# Nanobody substitutions at the surface of ZapA

The target is cell division protein ZapA from Acetobacteraceae.

Target sequence: MGQVSIRLNGYVYNVGCQDGEEAHLYDMARHVEGWLQRARTLGGAASESKTLMMAALLMADEIFELKRRQISPQAETQIQQAEQLLRLEGARQDRLARLAGQAELLAAELERAS

Starting nanobody, numbered sequentially rather than by an antibody scheme: EVQLVESGGGVVQPGGSLRLSCAASGFTSRNGVMYWYRQAAGIERELIASIVGRVLRNYVDSVKGRFTISRDNSENTMYLQMNSLRAEDTGLYYCARREFGEDPDLPPKVYWGQGTLVTVSS

Predicted complex (target, then binder):
Amino acid sequence: MGQVSIRLNGYVYNVGCQDGEEAHLYDMARHVEGWLQRARTLGGAASESKTLMMAALLMADEIFELKRRQISPQAETQIQQAEQLLRLEGARQDRLARLAGQAELLAAELERAS
Amino acid sequence: EVQLVESGGGVVQPGGSLRLSCAASGFTSRNGVMYWYRQAAGIERELIASIVGRVLRNYVDSVKGRFTISRDNSENTMYLQMNSLRAEDTGLYYCARREFGEDPDLPPKVYWGQGTLVTVSS
């Protein structure tokens, strides 16, 4: 069982970890320190715990935005795919209608789906 | 190139409202901290409002309850809604941005706009 010493907002925290997880925890600590820097620039006096809470709120908001953007691009892609399929089916139905008109309606029954 | 451009300043009567905008362009991060400062004639610039992310806001006491700082969903445009304006609110209003790099040991870069004039006169 490994242990790392992490420096956040000027305070040192000892965190237990599995062997081989040390580098990842240091990398995560660097990200958290970045959010703490942002929180500290808000202004006003703040305790260690209040600054950590503000950083946590900023990270939670970022997670919310990342989920929204991921859902929005995926939903947009699905909408574009559905619109493309509808356009293709519309063009197919238009071709069938033209063929039906040319063939006096007797040959109008063609498959509606592809 | 990075740029901050303020707009929305003008002349308004006491008790009136204005909405200032600060358009940010050329920034690669959406996580910069944004500020509004104002400067009256003969006085040093004063910080009046700040926003970190979209959720943490701070105001100087003289504008609390009258001014609201916000960002749009893109975080490329910041706003200052100014209500119940007073003569002492007259001045140049600047937006500023503190841009953080990936290395937290390095200081952030600070960028300034050119300012937009707000005049509150009876």
């Amino acid at each position: 069982m490994g242990q790392v010493s992490i420096r956040l907002n000027g305070y040192v925290y000892n965190v237990g970890c599995q062997d081989g997880e040390e580098a990842h925890l240091y990398d995560m600590a660097r990200h958290v320190e970045g959010w703490l820097q942002r929180a500290r620039t808000l202004g006003g006096a703040a305790s260690e715990s209040k600054t950590l809470m503000m950083a946590a709120l900023l990270m939670a908001d970022e997670i919310f935005e990342l989920k929204r953007r991921q859902i929005s691009p995926q939903a947009e892609t699905q909408i574009q795919q559905a619109e493309q399929l509808l356009r293709l089916e519309g063009a197919r139905q238009d071709r069938l209608a033209r063929l039906a008109g040319q063939a006096e309606l007797l040959a109008a029954e063609l498959e509606r789906a592809s | 190139e990075v740029q901050l451009v303020e707009s929305g300043g003008g002349v308004v009567q006491p008790g009136g409202s204005l909405r200032l905008s600060c358009a940010a362009s050329g920034f690669t991060s959406r996580n910069g901290v944004m500020y509004w400062y104002r400067q009256a004639a003969g006085i040093e610039r004063e910080l009046i409002a700040s926003i970190v992310g979209r959720v943490l806001r701070n105001y100087v006491d003289s504008v609390k309850g009258r001014f609201t700082i916000s960002r749009d969903n893109s975080e490329n445009t910041m706003y200052l809604q100014m209500n119940s304006l007073r003569a002492e609110d007259t001045g140049l209003y600047y937006c500023a941005r503190r841009e953080f790099g990936e290395d937290p040991d390095l200081p952030p870069k600070v960028y300034w706009g050119q300012g937009t004039l707000v005049t509150v006169s009876s």

Every structure and verdict here reflects how a predictive model sees the interface, and none comes from an experiment.

## Round 1: Val52 to Glu and Asp103 to Glu

The binder's Val52, in CDR2, rests against ZapA's Arg38, Leu42 and Leu58, while its Asp103, in CDR3, forms a salt bridge with ZapA's Arg30. With both changed to Glu, predicted affinity falls. No reliable pose emerges, perhaps because a charge sits badly beside leucines. The starting design remains the current lead.

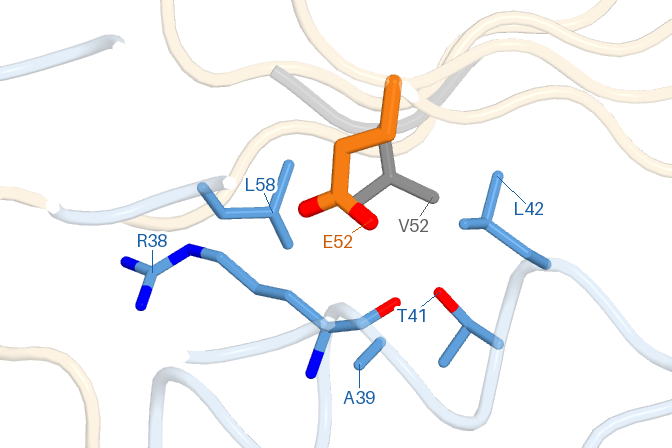
Val52 to Glu near ZapA's Arg38, Leu42 and Leu58, with the old side chain gray, the new one orange and target residues blue. Each close-up shows one of several predicted models, with close polar atoms joined by dashes; some don't hold up in repeat predictions, and the text doesn't count them.

## Round 2: Phe100 to Asn

Phe100 in CDR3 lies across ZapA's Gln37, Arg38 and Thr41. Substituting Asn is expected to hurt. The variant cannot be placed with confidence; a small amide probably cannot replace the ring's broad contact with the helix.

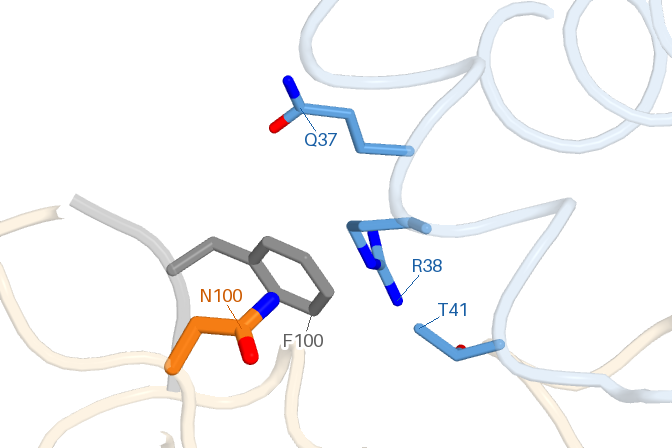
Phe100 to Asn beside ZapA's Gln37, Arg38 and Thr41.

## Round 3: Gly32 to Ala and Val52 to Ala

Gly32 in CDR1 has no lasting target contact, while the binder's Val52 touches ZapA's Arg38, Leu42 and Leu58. With Ala at both, predicted affinity rises sharply, and this becomes the current lead.

Ala52 touches only ZapA's Leu58, and Ala32 still has no partner, but the binder's Asn31 gains a hydrogen bond to ZapA's Glu62 and its Tyr35 settles against ZapA's Thr41. Less bulk at 52 may improve the seating, or Ala32 may steady CDR1; neither is tested alone.

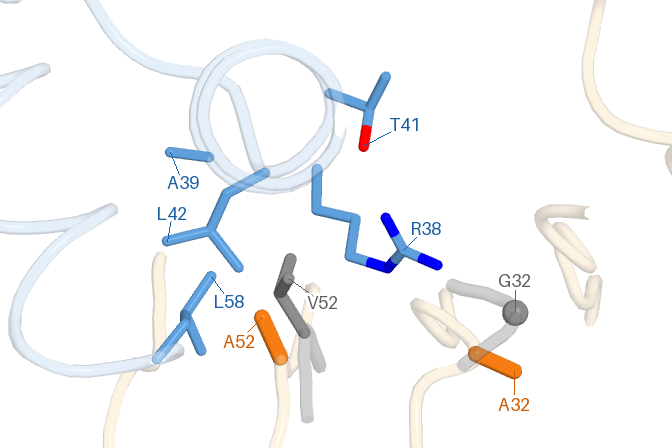
Val52 to Ala and Gly32 to Ala, with ZapA's Arg38, Leu42 and Leu58.

## Round 4: Asp105 to Lys

In the current lead, CDR3's Asp105 forms a salt bridge with ZapA's Arg30. The Lys variant is a poorer predicted binder. It finds no steady partner, probably because a positive side chain cannot pair with arginine.

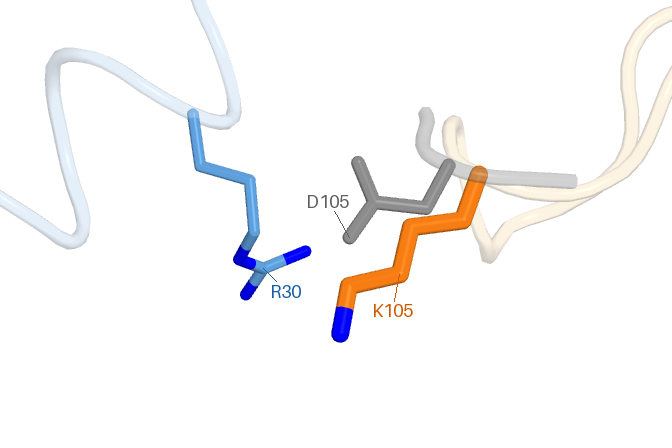
Asp105 to Lys near ZapA's Arg30.

## Round 5: Ile51 to Arg and Asn58 to Phe

In CDR2, Ile51 grazes ZapA's Leu42 and Asn58 rests on it. Substituting Arg and Phe leaves predicted affinity about level, so neither is kept. Phe58 extends to ZapA's Gly43 and Gly44, but the binder's Asn31 loses contact with ZapA's Trp35 and Glu62, possibly offsetting that gain.

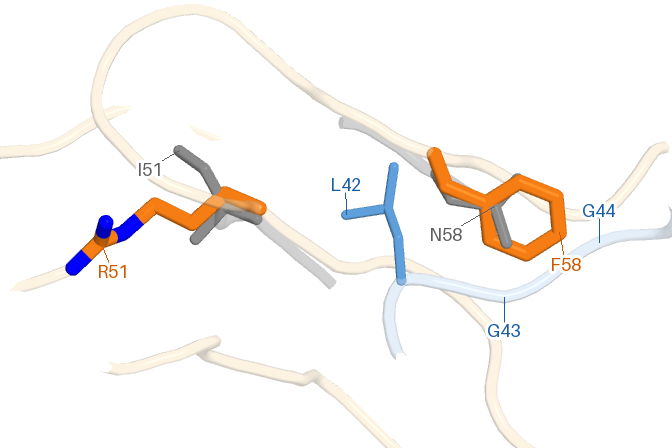
Asn58 to Phe and Ile51 to Arg, with ZapA's Leu42, Gly43 and Gly44.

## Round 6: Pro104 to Gln and Asp105 to Tyr

In CDR3, Pro104 makes a backbone hydrogen bond to ZapA's Gln37, and Asp105 pairs with ZapA's Arg30. With Gln and Tyr, the design is predicted to bind more weakly. Neither engages firmly, and the binder's Asp103 also loses its salt bridge, suggesting that this stretch works as a unit.

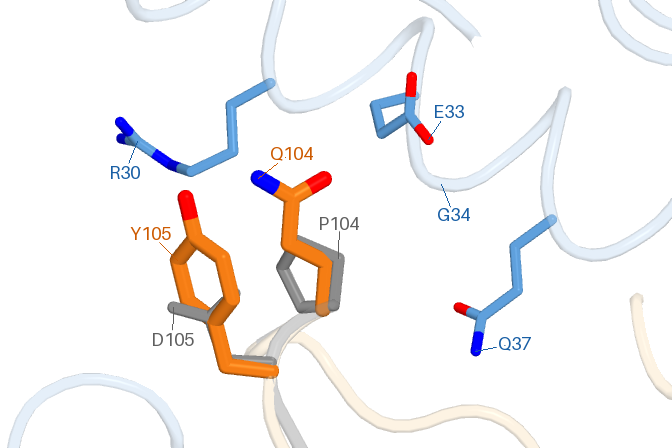
Pro104 to Gln and Asp105 to Tyr near ZapA's Arg30 and Gln37, with the old binder laid onto the new pose.

## Round 7: Arg30 to Tyr and Pro104 to Gln

The binder's own Arg30 pairs with ZapA's Glu62 but sits near ZapA's positive Arg69; its Pro104 bonds to ZapA's Gln37. Substituting Tyr and Gln is expected to hurt. Tyr30 leans on ZapA's Arg69, and Gln104 reaches ZapA's Glu33 and Arg30 backbone. These contacts apparently do not repay the salt bridges lost at binder positions 30 and 103.

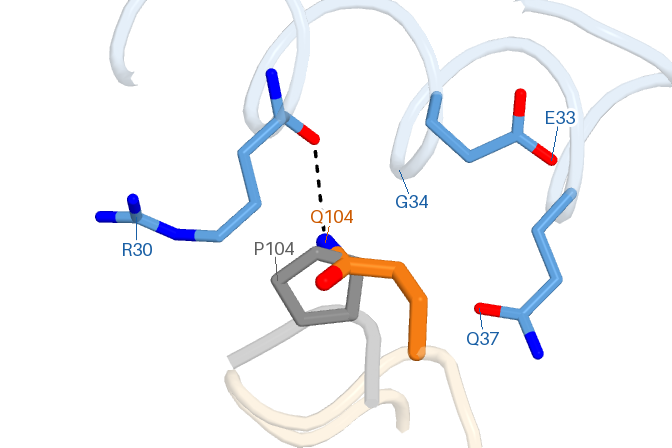
Pro104 to Gln beside ZapA's Arg30, Glu33 and Gln37.

## Round 8: Arg30 to Glu and Asn31 to Asp

CDR1's Arg30 and Asn31 both engage ZapA's Glu62, and Asn31 also contacts ZapA's Trp35 and Arg38. When both turn acidic, predicted affinity falls. Asp31 forms a salt bridge with Arg38, but Glu30 has no steady partner. Repulsion from Glu62 is a plausible cause.

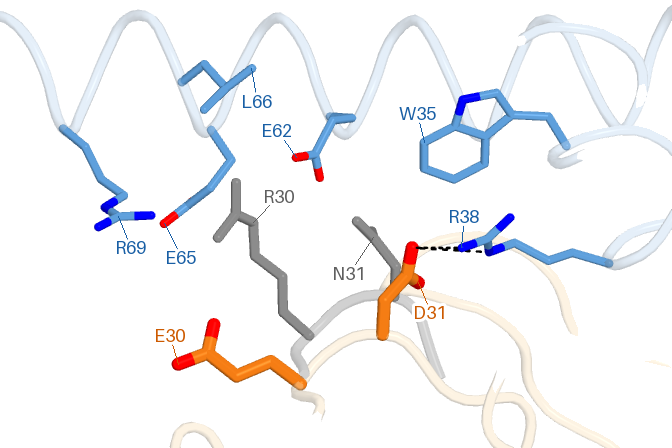
Asn31 to Asp and Arg30 to Glu, with ZapA's Trp35, Arg38, Glu62 and Arg69.

## Round 9: Asn31 to Gln

The binder's Asn31, touching ZapA's Trp35, Arg38 and Glu62, is lengthened to Gln. Predicted affinity hardly moves, and Asn stays. Gln keeps those partners and adds a hydrogen bond to Arg38, so either neutral amide seems to fit.

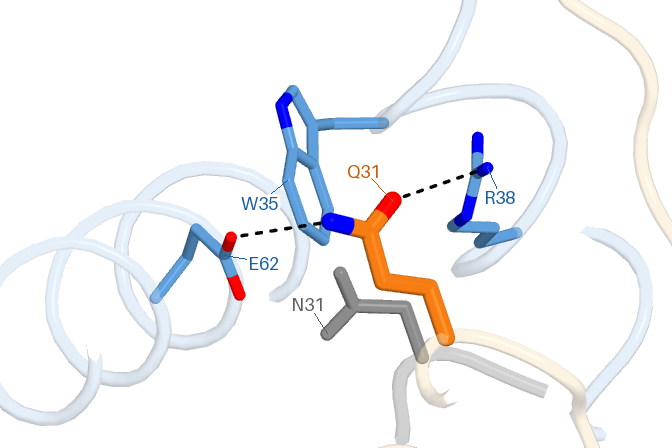
Asn31 to Gln among ZapA's Trp35, Arg38 and Glu62.

## Round 10: Val33 to Gln and Tyr35 to Asn

In CDR1, Val33 rests on ZapA's Arg38, while Tyr35 presses against and hydrogen-bonds to ZapA's Thr41. Gln and Asn make a far poorer predicted binder, with no dependable pose. Asn is probably too short to stand in for Tyr, though Gln33 may share the blame.

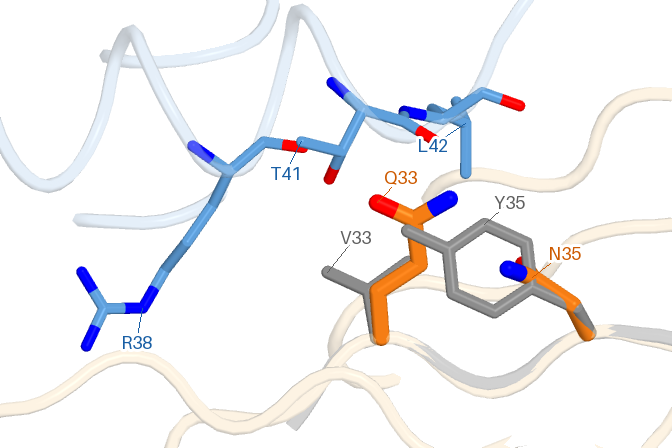
Val33 to Gln and Tyr35 to Asn near ZapA's Arg38 and Thr41, with the variant laid onto the earlier pose.

## Round 11: Asn31 to Asp and Arg57 to Leu

The binder's Asn31 contacts ZapA's Trp35, Arg38 and Glu62, while CDR2's Arg57 only brushes ZapA's Leu42. With Asp and Leu, weaker binding is predicted. Leu57 stays peripheral, and Asp31 again gains a salt bridge to Arg38 while losing Glu62, apparently a poor trade.

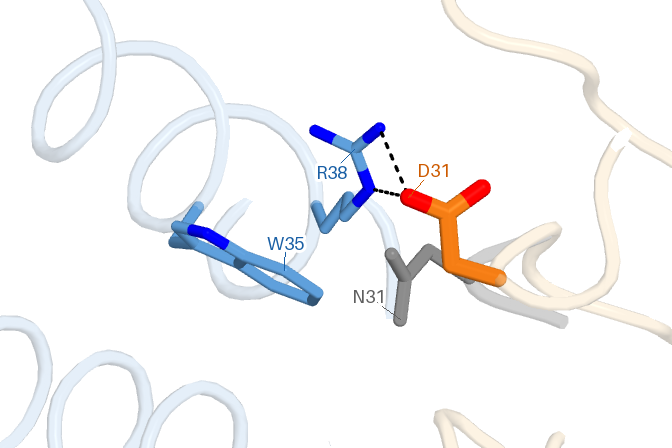
Asn31 to Asp beside ZapA's Trp35 and Arg38, with the old binder laid onto the new pose.

## Round 12: Asn58 to Tyr

CDR2's Asn58 touches only ZapA's Leu42. Substituting Tyr is expected to help, and it joins the current lead. The ring also covers ZapA's Gly43 and Gly44, whose lack of side chains probably lets it lie close to the backbone. Phe made the same contacts in round 5 without a gain, so either the hydroxyl matters or the accompanying Arg51 masked a benefit.

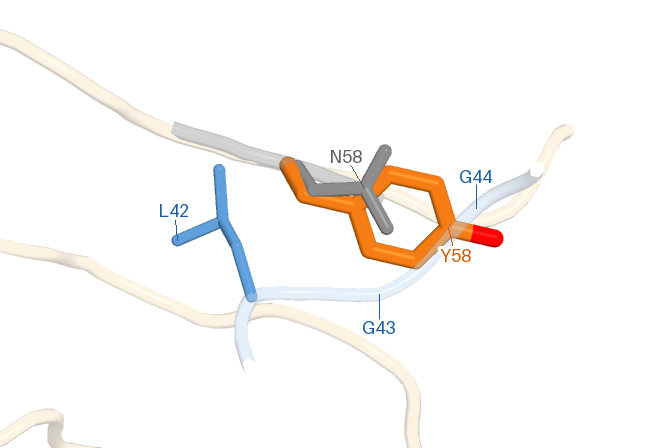
Asn58 to Tyr beside ZapA's Leu42, Gly43 and Gly44.

## Round 13: Arg54 to Leu and Pro104 to Ser

CDR2's Arg54 forms salt bridges with ZapA's Asp61 and Glu65, and CDR3's Pro104 contacts ZapA's Arg30, Glu33 and Gln37. Predicted affinity falls with Leu and Ser. Leu54 keeps only a backbone bond to Asp61, Ser104 disengages, and the binder's Asp103 and Asp105 release ZapA's Arg30. Lost charge pairing in either loop could be responsible.

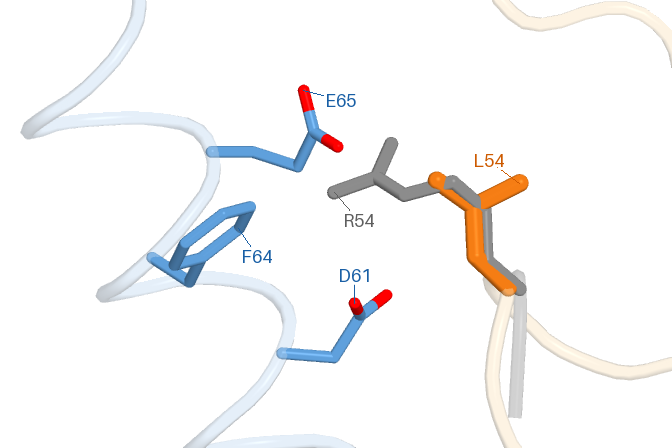
Arg54 to Leu near ZapA's Asp61, Phe64 and Glu65.

## Round 14: Val33 to Gln and Asp105 to Arg

The binder's Val33 touches ZapA's Arg38, and its Asp105 pairs with ZapA's Arg30. Gln and Arg give a poorer predicted binder. Gln33 adds hydrogen bonds to ZapA's Thr41 and Arg38 backbone, but CDR3's salt bridges vanish. As in round 4, charge reversal is a likely cost.

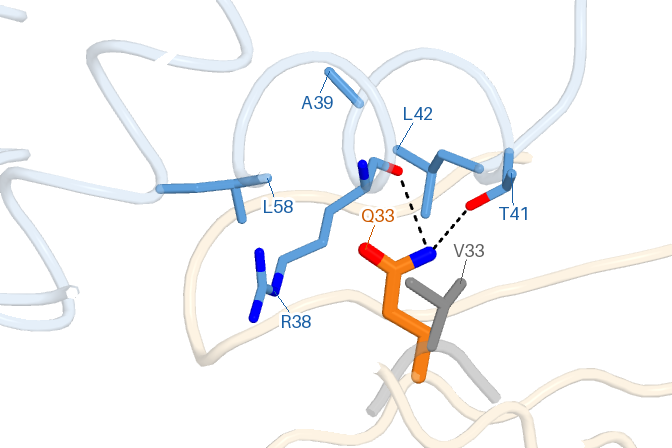
Val33 to Gln beside ZapA's Arg38, Thr41 and Leu42.

## Round 15: Glu102 to Pro

CDR3's Glu102 has no persistent target contact. Pro leaves predicted affinity essentially unchanged and is not kept. It finds no partner either, suggesting a tolerant position, although the binder's Leu106 gains a backbone bond to ZapA's Gln37.

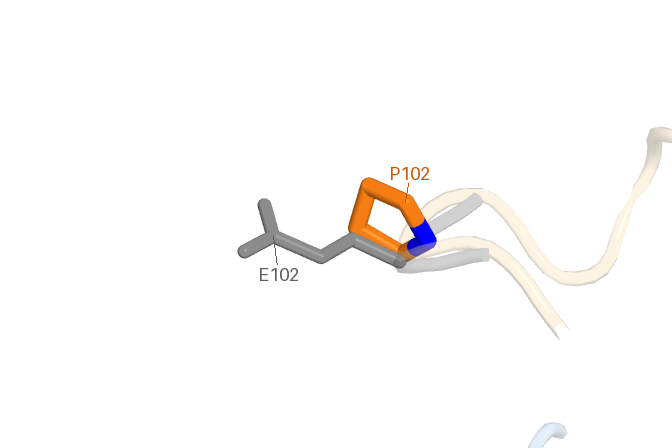
Glu102 to Pro, with no target residue close enough to draw.

## Round 16: Ser50 to Met

CDR2's Ser50 nestles against ZapA's Leu42 and hydrogen-bonds to its backbone. With Met, predicted affinity falls steeply, and no convincing pose remains. Met lacks the hydroxyl and is probably too large for the space.

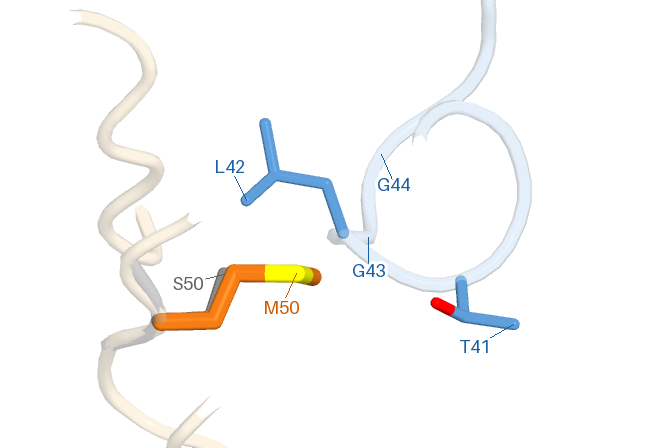
Ser50 to Met near ZapA's Thr41 and Leu42, with the variant laid onto the earlier pose.

## Round 17: Leu56 to Ile and Pro104 to Asn

CDR2's Leu56 sits among ZapA's Leu42, Met54 and Leu58, while CDR3's Pro104 meets ZapA's Arg30, Glu33 and Gln37. Ile and Asn are expected to hurt badly. Ile56 now touches ZapA's Leu57 and Leu58, Asn104 moves to ZapA's Gly34 and Arg38, and CDR1 loses contacts. Altered branching or the loss of proline's rigidity may unsettle the wider interface.

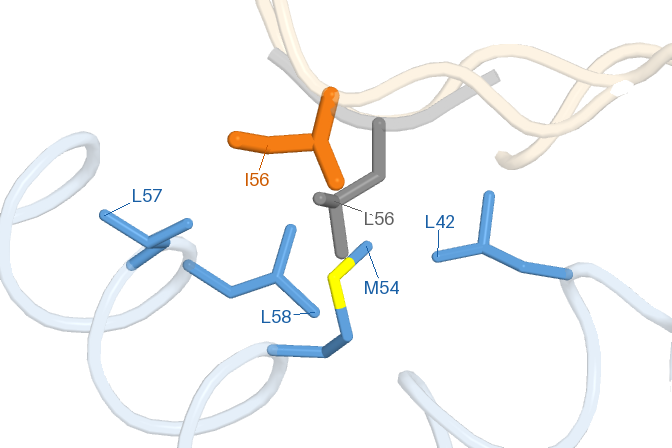
Leu56 to Ile among ZapA's Leu42, Met54, Leu57 and Leu58.

## Round 18: Asn31 to Asp and Val33 to Ile

CDR1's Asn31 and Val33 both touch ZapA's Arg38, and Asn31 also meets ZapA's Trp35. The variant with Asp and Ile is predicted to bind more weakly. Ile33 keeps its contact, but Asp31 only skims Arg38 and the binder's Ala52 leaves ZapA's Leu58. Either added charge or added bulk could be the cause.

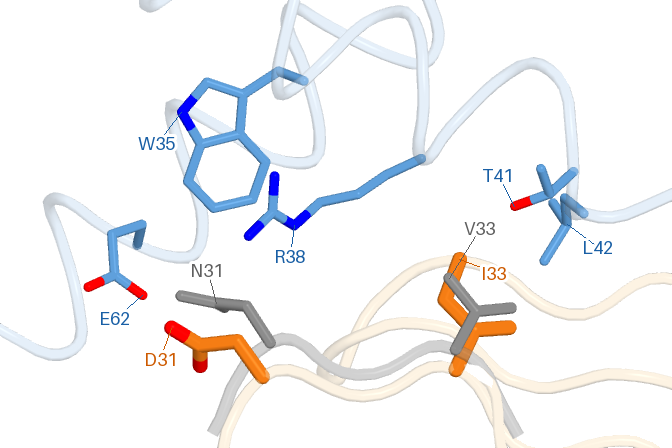
Asn31 to Asp and Val33 to Ile, with ZapA's Trp35, Arg38 and Glu62.

## Round 19: Gly101 to Pro and Pro108 to Ser

In CDR3, Gly101 has no stable target contact and Pro108 grazes ZapA's Gln37. With Pro and Ser, predicted affinity rises, and both enter the current lead. Neither touches ZapA steadily, and the binder's Phe100 loses ZapA's Thr41, so the contacts do not explain the gain. A change in loop stiffness is one possibility.

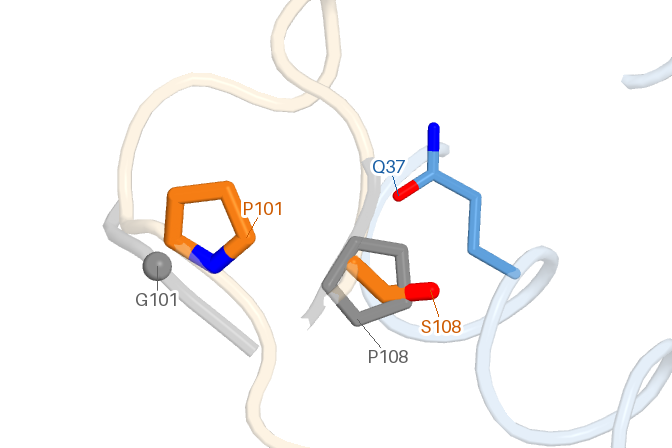
Pro108 to Ser and Gly101 to Pro, with ZapA's Gln37.

## What ZapA wants from a binder

The best design carries Ala32, Ala52, Tyr58, Pro101 and Ser108. It is a far better predicted binder than the start, with an interface modelled at moderate confidence.

Final sequence: EVQLVESGGGVVQPGGSLRLSCAASGFTSRNAVMYWYRQAAGIERELIASIAGRVLRYYVDSVKGRFTISRDNSENTMYLQMNSLRAEDTGLYYCARREFPEDPDLPSKVYWGQGTLVTVSS

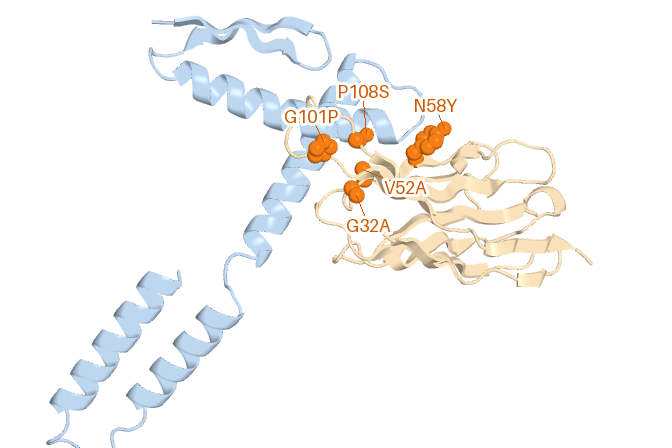
The final complex, with ZapA pale blue, the binder pale orange and side chains that differ from the start as orange spheres.

Around ZapA's Arg38, Thr41, Leu42 and Leu58, the predictions favor a close fit: small binder residues at 50 and 52, hydrophobic Val33 and Leu56, and aromatic Tyr35 and Phe100, with Tyr58 covering the neighboring glycines. At the edges they favor complementary charges, with the binder's Arg30 and Arg54 facing ZapA's Asp61, Glu62 and Glu65, and its Asp103 and Asp105, flanking Pro104, facing ZapA's Arg30. Binder position 31, between opposite target charges, appears to suit a neutral amide.

The predictions argue against bulk at binder position 50, a small polar residue at 100 and positive charge at 105. Less firmly, since these substitutions came only in pairs, they also discourage acids at 31 or 52 and replacing Tyr35, Leu56 or Pro104.